Designing a minibinder for a bacterial SMI1/KNR4 family protein

How can a small helical protein cover exposed aromatic rings while also accommodating the charged side chains around them? That is the problem at this site on a bacterial SMI1/KNR4 family protein, where tryptophan and phenylalanine lie among acids and lysines. The structures and outcomes here are all computed predictions, with no experimental measurements behind them.

Target sequence: MAKLEEQISRTLSRGMSLPDAFSRLFVWIEENHLYVDTKNGRIGFLYPEHEIKSGWTKYGRPGGTNIEFAAEGNANLKYWFGHERTEVMERLCVFAKTGAEGSMAAFWLDPNGQQKIVHLGSGSGSTTVCVLALDAVDFLRLLAIGYDEICWGDQFSAPPNAGSEPLFSVAPNEKFQEWLRATFNVTVPSIGLDIVPHPDDMHNASSKDAFNRWVAANVA

Starting binder sequence: GAAEVLAQVMGLRDGGPGVELNGVFDALLEEFLTPEEAEELRALVEKLSPENQSEVIRRIILQVQFLIRAESENIAEEVREILRAMIKVLRNA

Computed backbone of the complex, before any changes:
């Protein structure tokens, strides 16, 4: 069992479980040394520390998607929702930071008891609030597409780096893509809309996205 | 000081009130670069499209957040190196 799995599993809400795809991902992360240990726990990444630290090159940053996996827990959701109601908080378990501005990914137990993977835009930067995936393998496929950050739902209608100058392009994470294809026998789609049909803004009153509608009904 | 600015960088992740991406970027420049370097980086970033300005700022902030989370031994010098590397890249773009 990966240490990330142990630590994140302790933060799961009642009725939640860690999907097998995440267990396999955390083994892959740890086998490839894509983590750092801190006094507050292990933090997992999709690319090695030296590639993060190398800074800007003519291709920006290798490794594709910036995401930090950690046993963050729900302690900071009170700012996000504007209240501390347990019945709302129990339906979420934050497992990752998806953007520098504080956007998050979480497991969500929907009103029918189905566990999904959702996005909580920071509000101060990303406003994307939606279901990212019903199936954990599809969430990993979304990460494999190679957007620099998955918190920008309005980018999902185009492939990564669309409209970017070469300086700002992010190289695909070929090692992660190869592992994903081999482990789950799946393909990586070209655009985020192939995974996330409604990457809607938190203020979109007409959103058809189930998580977006649930959040609108549960904010203070 | 340096400790206060680095705390602001990490505060972005927690979504705390009063912490904004552009304000944190400005604080990084002021604390870690000379006034001349800070002015130059601002001018270089201002020439970019709004989308690319946001991209530069986000990527710098992500790198600094990583250094803090990784408990880098010489974080102030590494932050300076990140910012100075960006000046060089933008100067030659």
């Amino acid at each position: 069992m990966a240490k990330l799995e142990e630590q994140i599993s302790r933060t799961l809400s009642r009725g939640m479980s860690l999907p097998d795809a995440f267990s396999r991902l955390f083994v892959w992360i740890e086998e490839n040394h894509l983590y750092v240990d801190t006094k507050n726990g292990r933090i997992g990444f999709l690319y090695p520390e030296h590639e993060i630290k190398s800074g800007w090159t003519k291709y920006g940053r290798p490794g594709g998607t910036n995401i930090e996996f950690a046993a963050e827990g729900n302690a900071n959701l009170k700012y996000w929702f504007g209240h501390e109601r347990t019945e709302v908080m129990e339906r979420l378990c934050v497992f990752a930071k998806t953007g520098a501005e504080g956007s998050m990914a979480a497991f969500w137990l929907d009103p029918n008891g189905q566990q999904k993977i959702v996005h909580l835009g920071s509000g101060s930067g990303s406003t994307t609030v939606c279901v990212l995936a019903l199936d954990a393998v599809d969430f990993l496929r979304l990460l494999a597409i190679g957007y620099d950050e998955i918190c920008w739902g309005d980018q999902f209608s185009a492939p990564p780096n669309a409209g970017s100058e070469p300086l700002f392009s992010v190289a695909p994470n070929e090692k992660f893509q190869e592992w994903l294809r081999a482990t789950f026998n799946v393909t990586v789609p070209s655009i985020g809309l192939d995974i996330v049909p409604h990457p809607d803004d938190m203020h979109n009153a007409s959103s058809k996205d189930a998580f977006n509608r649930w959040v609108a009904a549960n904010v203070a | 000081g340096a400790a206060e600015v680095l705390a602001q960088v990490m505060g972005l992740r927690d979504g705390g009130p009063g912490v904004e991406l552009n304000g944190v970027f400005d604080a990084l420049l002021e604390e870690f670069l000379t006034p001349e370097e800070a002015e130059e980086l601002r001018a270089l970033v201002e020439k970019l499209s709004p989308e690319n300005q946001s991209e530069v700022i986000r990527r710098i902030i992500l790198q600094v957040q990583f250094l803090i989370r990784a408990e880098s031994e010489n974080i102030a010098e590494e932050v300076r190196e990140i910012l100075r590397a960006m000046i060089k890249v933008l100067r030659n773009a």

The 93-residue binder meets the target mainly through helix 4, with further contacts from helices 1 and 5 and a loop. Each mutant is built on the running best, initially the starting design, and compared with it.

1. How does L12W+M86V compare with the running best in affinity? Result: the two are predicted to match closely, and neither mutation is kept. In binder helix 5, valine rests against target W56 as methionine does. In helix 1, L12 only grazes the target, and tryptophan finds no lasting contact. Binder V19 gains contacts with target E101 and S124 while binder R13 loses target E72 and K97, changes that may offset each other.

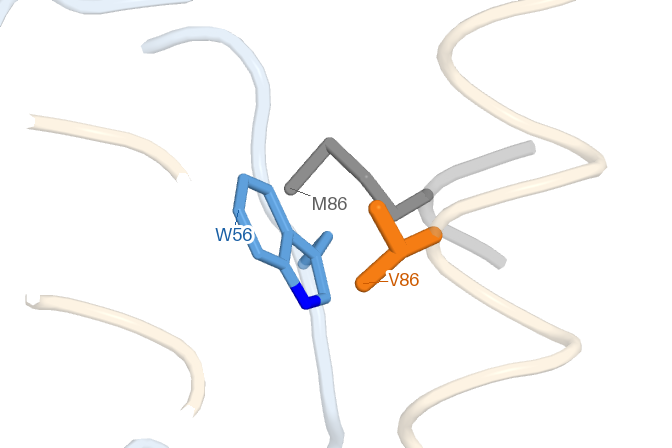
M86V beside target W56, with the old side chain gray, the new one orange and the target blue. Throughout, dashed lines are the polar contacts of just the one model drawn; the text goes by what most predictions agree on, which may be fewer bonds.

2. Does R13W+I60W affect binding? Result: it seems to, as predicted binding weakens greatly, and the pair is dropped. R13 in binder helix 1 forms salt bridges with target E68 and E72, which tryptophan cannot do, while I60 in helix 4 just brushes target W56. The mutant cannot be placed reliably on the target, and either mutation could be responsible.

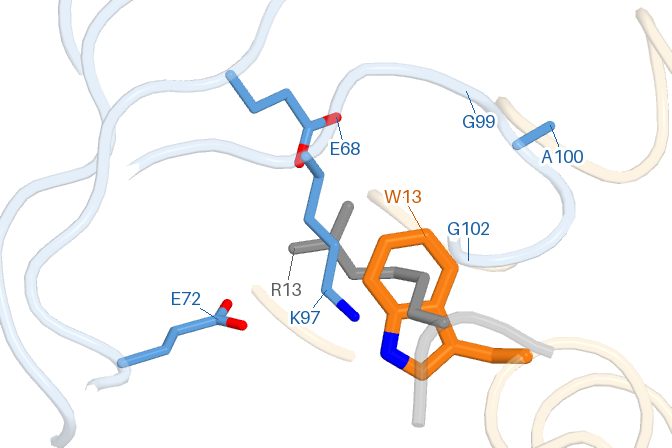
R13W with target E68, E72 and K97.

3. Is it true that N52D would impair recognition of the target? Result: true, predicted recognition is impaired, so N52 stays. Either side chain at this helix 4 position lies against target F168, but the mutant loses the salt bridge from binder R59 to target D148. An added negative charge may be unwelcome near acids such as target E165.

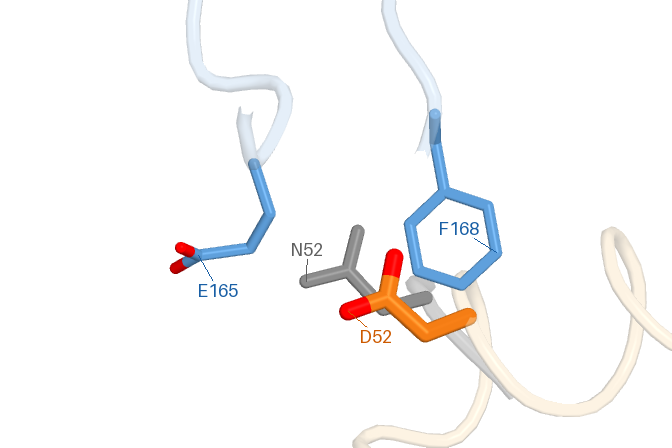
N52D with target E165 and F168.

4. What would happen to binding if M86H were introduced? Result: little change is predicted, and M86 stays. Histidine touches target W56, as methionine and valine do, although binder R59 loses its hydrogen bond to the backbone of target F168. Position 86 appears tolerant of different shapes and polarities.

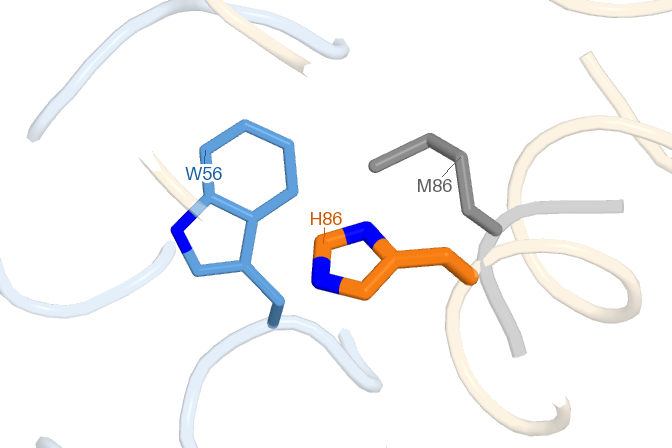
M86H with target W56.

5. What is the effect of E78W? Result: neutral, with predicted binding about the same, so it is not kept. E78 in binder helix 5 scarcely reaches target K53, whereas tryptophan lies against it. An added contact need not bring an advantage.

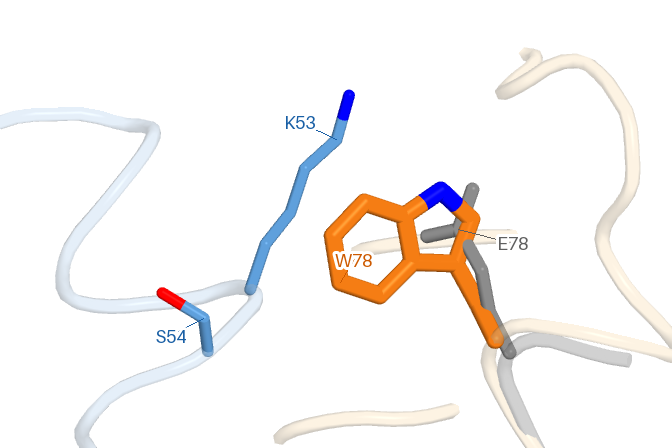
E78W with target K53 and S54.

6. How does E20T+R69Y measure up to the running best? Result: it is predicted to bind better and becomes the running best. Binder loop position 20 has no lasting target contact before or after. In helix 4, R69 forms salt bridges with target E68 and E72; tyrosine instead packs against E68 and hydrogen-bonds to it, keeping contact with target I43. A ring tipped with a hydroxyl plausibly suits this partly greasy, partly acidic patch, though this mutant cannot separate the two mutations.

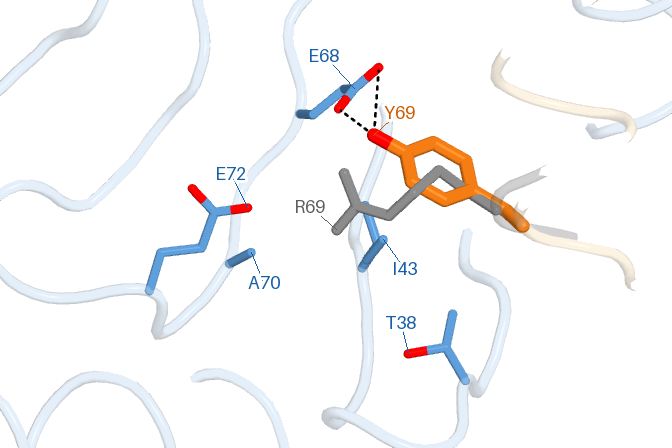
R69Y with target I43, E68 and E72.

7. Does F66A change how well the binder binds? Result: apparently so, as modelled binding weakens sharply, and F66 stays. From helix 4, its ring nestles among target F45, E49, I52 and K53. Alanine reaches only I52, probably leaving much of this hollow unfilled.

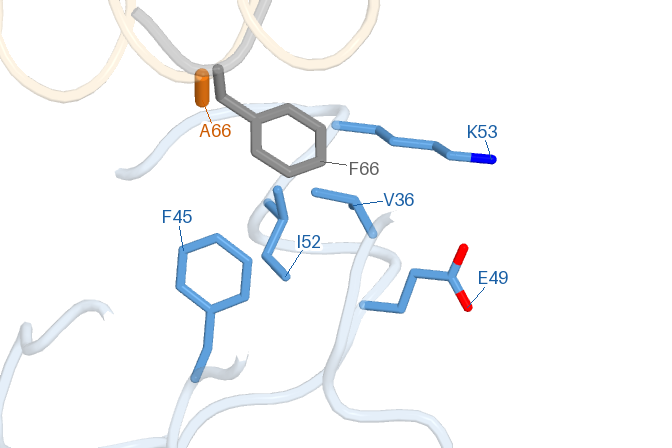
F66A with target F45, E49, I52 and K53.

8. F66N would impair recognition: true or false? Result: true, and severely so in the prediction, so it is dropped. No reliable bound arrangement emerges. Asparagine is larger than alanine but polar, and together these mutants suggest that the hollow by target F45 and I52 calls for hydrophobic bulk.

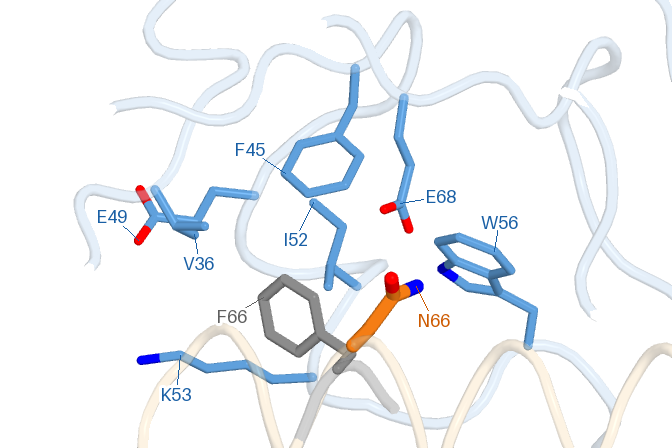
F66N with target V36, F45, E49, I52 and K53.

9. Suppose R59D were introduced: what would follow? Result: binding is expected to weaken greatly, and R59 stays. In the running best, this helix 4 arginine lies against target W56 and R61 and hydrogen-bonds to the target backbone at E51 and S54. Aspartate keeps W56 and forms a salt bridge with R61, but those backbone bonds disappear, as does the one from binder Q63 to target K53. Reach and hydrogen-bond donation seem to outweigh the new charge pairing.

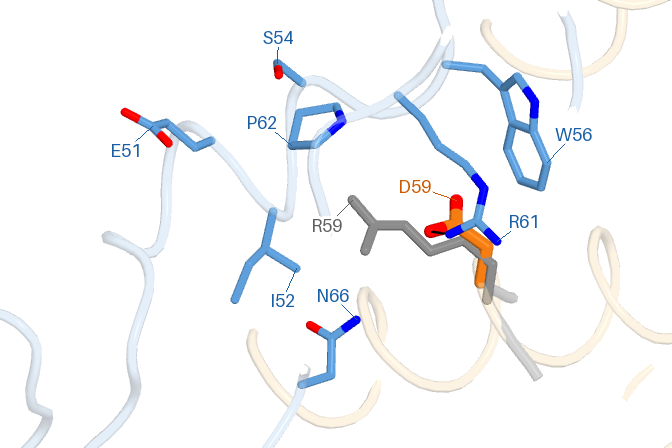
R59D with target E51, S54, W56 and R61.

10. How would you characterise the effect of E51D? Result: neutral in the prediction, and it is not kept. This glutamate in binder helix 4 only skims target Q155, so the shorter aspartate probably gives up little by falling out of reach.

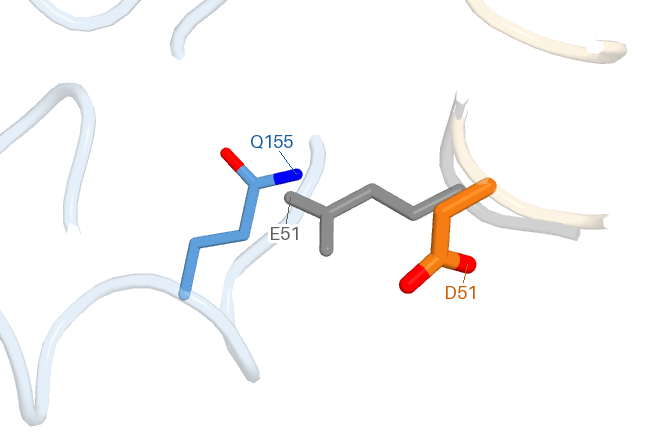
E51D with target Q155.

11. How does N52D+V56T compare with the running best? Result: its predicted binding falls short, and the pair is dropped. Binder D52 still touches target F168, but changing valine to the more polar threonine a turn along helix 4 loosens that position's contact with the ring. Since N52D alone is unfavourable in mutant 3, any cost of V56T remains uncertain.

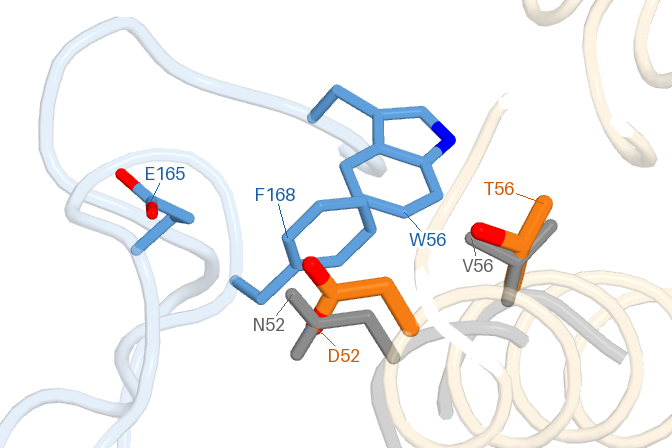
N52D+V56T with target W56, E165 and F168.

12. Does E55T affect binding? Result: it seems to, as predicted binding improves greatly, making this the running best. The helix 4 glutamate hardly touches target W56 and F168, whereas threonine settles against F168. Binder V56 also gains contact with W56, and binder R59 hydrogen-bonds to the F168 backbone. In the starting design E55 lies near target D148, so relief of charge repulsion may add to the closer fit.

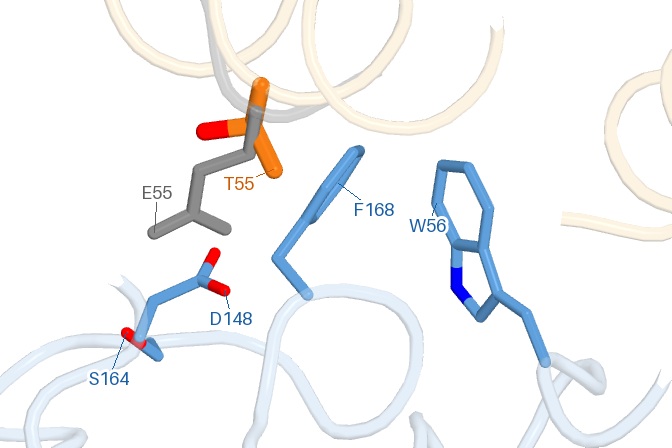
E55T with target W56, D148 and F168.

13. Is it true that T20E+A76S would impair recognition? Result: not true, predicted recognition holds steady, and the pair is not kept. Neither the binder's loop position 20 nor its helix 5 position 76 makes lasting target contact, before or after, though binder D14 gains a backbone hydrogen bond with target N76. Restoring E20 at no apparent cost points to R69Y as the likelier source of the gain in mutant 6.

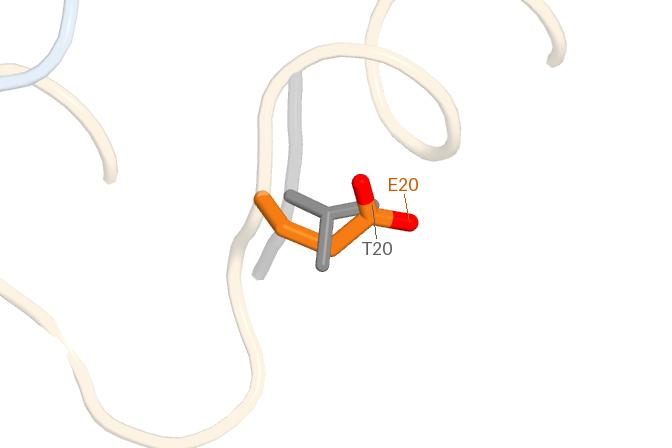
T20E, with no target residue near enough to draw.

14. What would happen if N52K were introduced? Result: probably little change in modelled binding, so N52 stays. Lysine keeps the contact with target F168 and adds a salt bridge to target E165. That fits the idea that aspartate meets repulsion here, while the new ion pair may only repay the cost of shedding water.

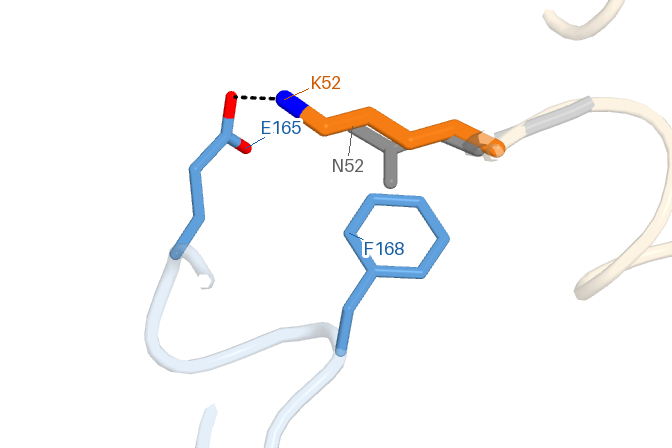
N52K with target E165 and F168.

15. What effect does I60A have? Result: a strongly unfavourable one on predicted binding, so I60 stays. The isoleucine only brushes target W56, and alanine has no lasting contact. Binder F66 loses target K53, but other contacts form, so the interface does not readily explain so large a drop. I60 may instead support the binder's own fold.

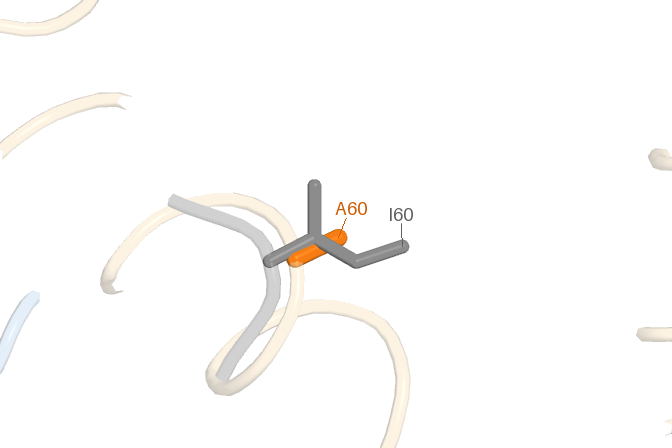
I60A, with no target residue near enough to draw.

16. How does Q65R fare against the running best? Result: it is predicted to outperform it and takes its place. In helix 4, glutamine hydrogen-bonds to the backbone of target A100. Arginine keeps that bond, reaches the backbone of target G99 and forms a salt bridge with target E68. Its long, positive side chain seems suited to linking loop and acid, although contacts also shift elsewhere, with binder R59 losing its salt bridge to target D148.

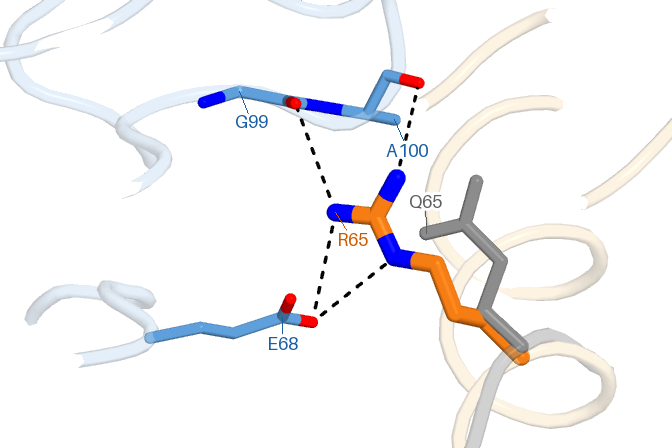
Q65R with target E68, G99 and A100.

17. Does G11A+V89L alter binding? Result: it does not appear to in the prediction, and neither mutation is kept. Position 11 in binder helix 1 makes no lasting target contact either way. In helix 5, leucine keeps valine's contact with target L167 and extends to target T57 and K58. Binder M86 loses T57, however, so packing may simply be redistributed.

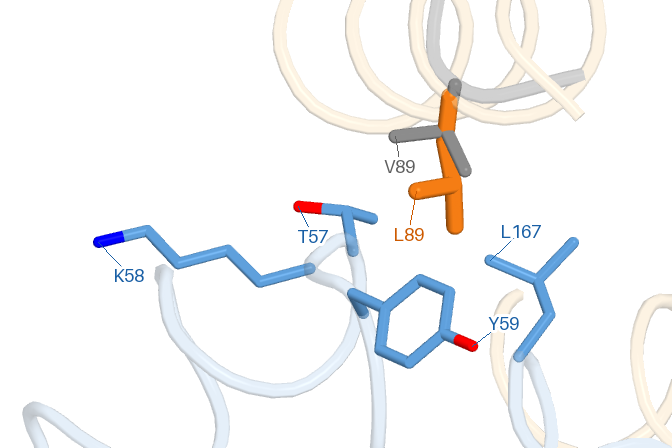
V89L with target T57, K58 and L167.

18. E71D would impair recognition: is that true? Result: not true, computed recognition stays about level, and it is not kept. This binder loop glutamate only grazes target K39, and aspartate makes no lasting contact. Helix 4 contacts are both gained and lost, with no evident net effect.

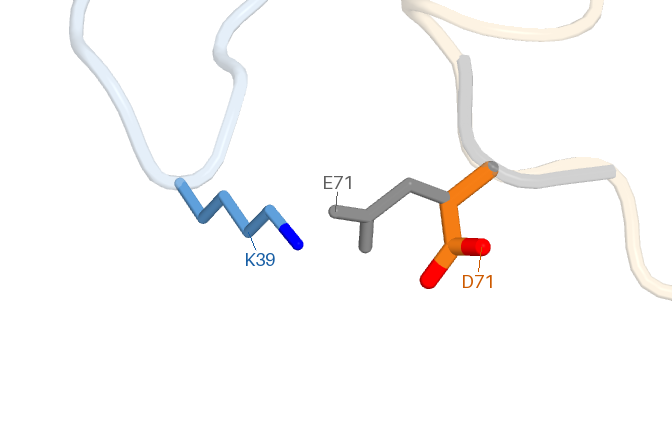
E71D with target K39.

The overall best is mutant 16, which carries E20T+E55T+Q65R+R69Y. Its interface is modelled with confidence, and it is predicted to bind far better than the starting design.

Final binder sequence: GAAEVLAQVMGLRDGGPGVTLNGVFDALLEEFLTPEEAEELRALVEKLSPENQSTVIRRIILQVRFLIYAESENIAEEVREILRAMIKVLRNA

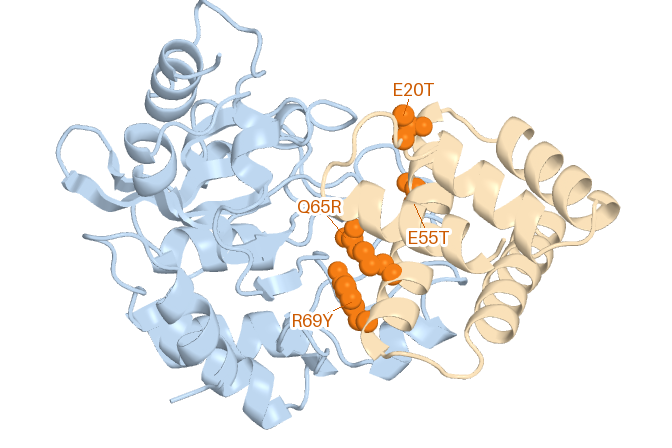
The final complex, with the target pale blue, the binder pale orange and side chains that differ from the start as orange spheres.

What does this target want from a binder? The predictions favour an interface carried by helix 4, with a large hydrophobic ring at 66 against target F45 and I52, and arginine at 59 lying on target W56 and bonding to the target backbone. They favour a small uncharged residue such as threonine at 55 beside target F168, and arginine at 65 and probably tyrosine at 69 to engage target E68. Isoleucine at 60 is worth keeping despite its slight contact, and so perhaps is binder R13, which is never changed alone.

The predictions argue against acids at binder positions 52, 55 and 59, small or polar replacements at 66, and trimming 60 to alanine. Extra bulk at 78 or 89 adds contacts without an evident predicted benefit.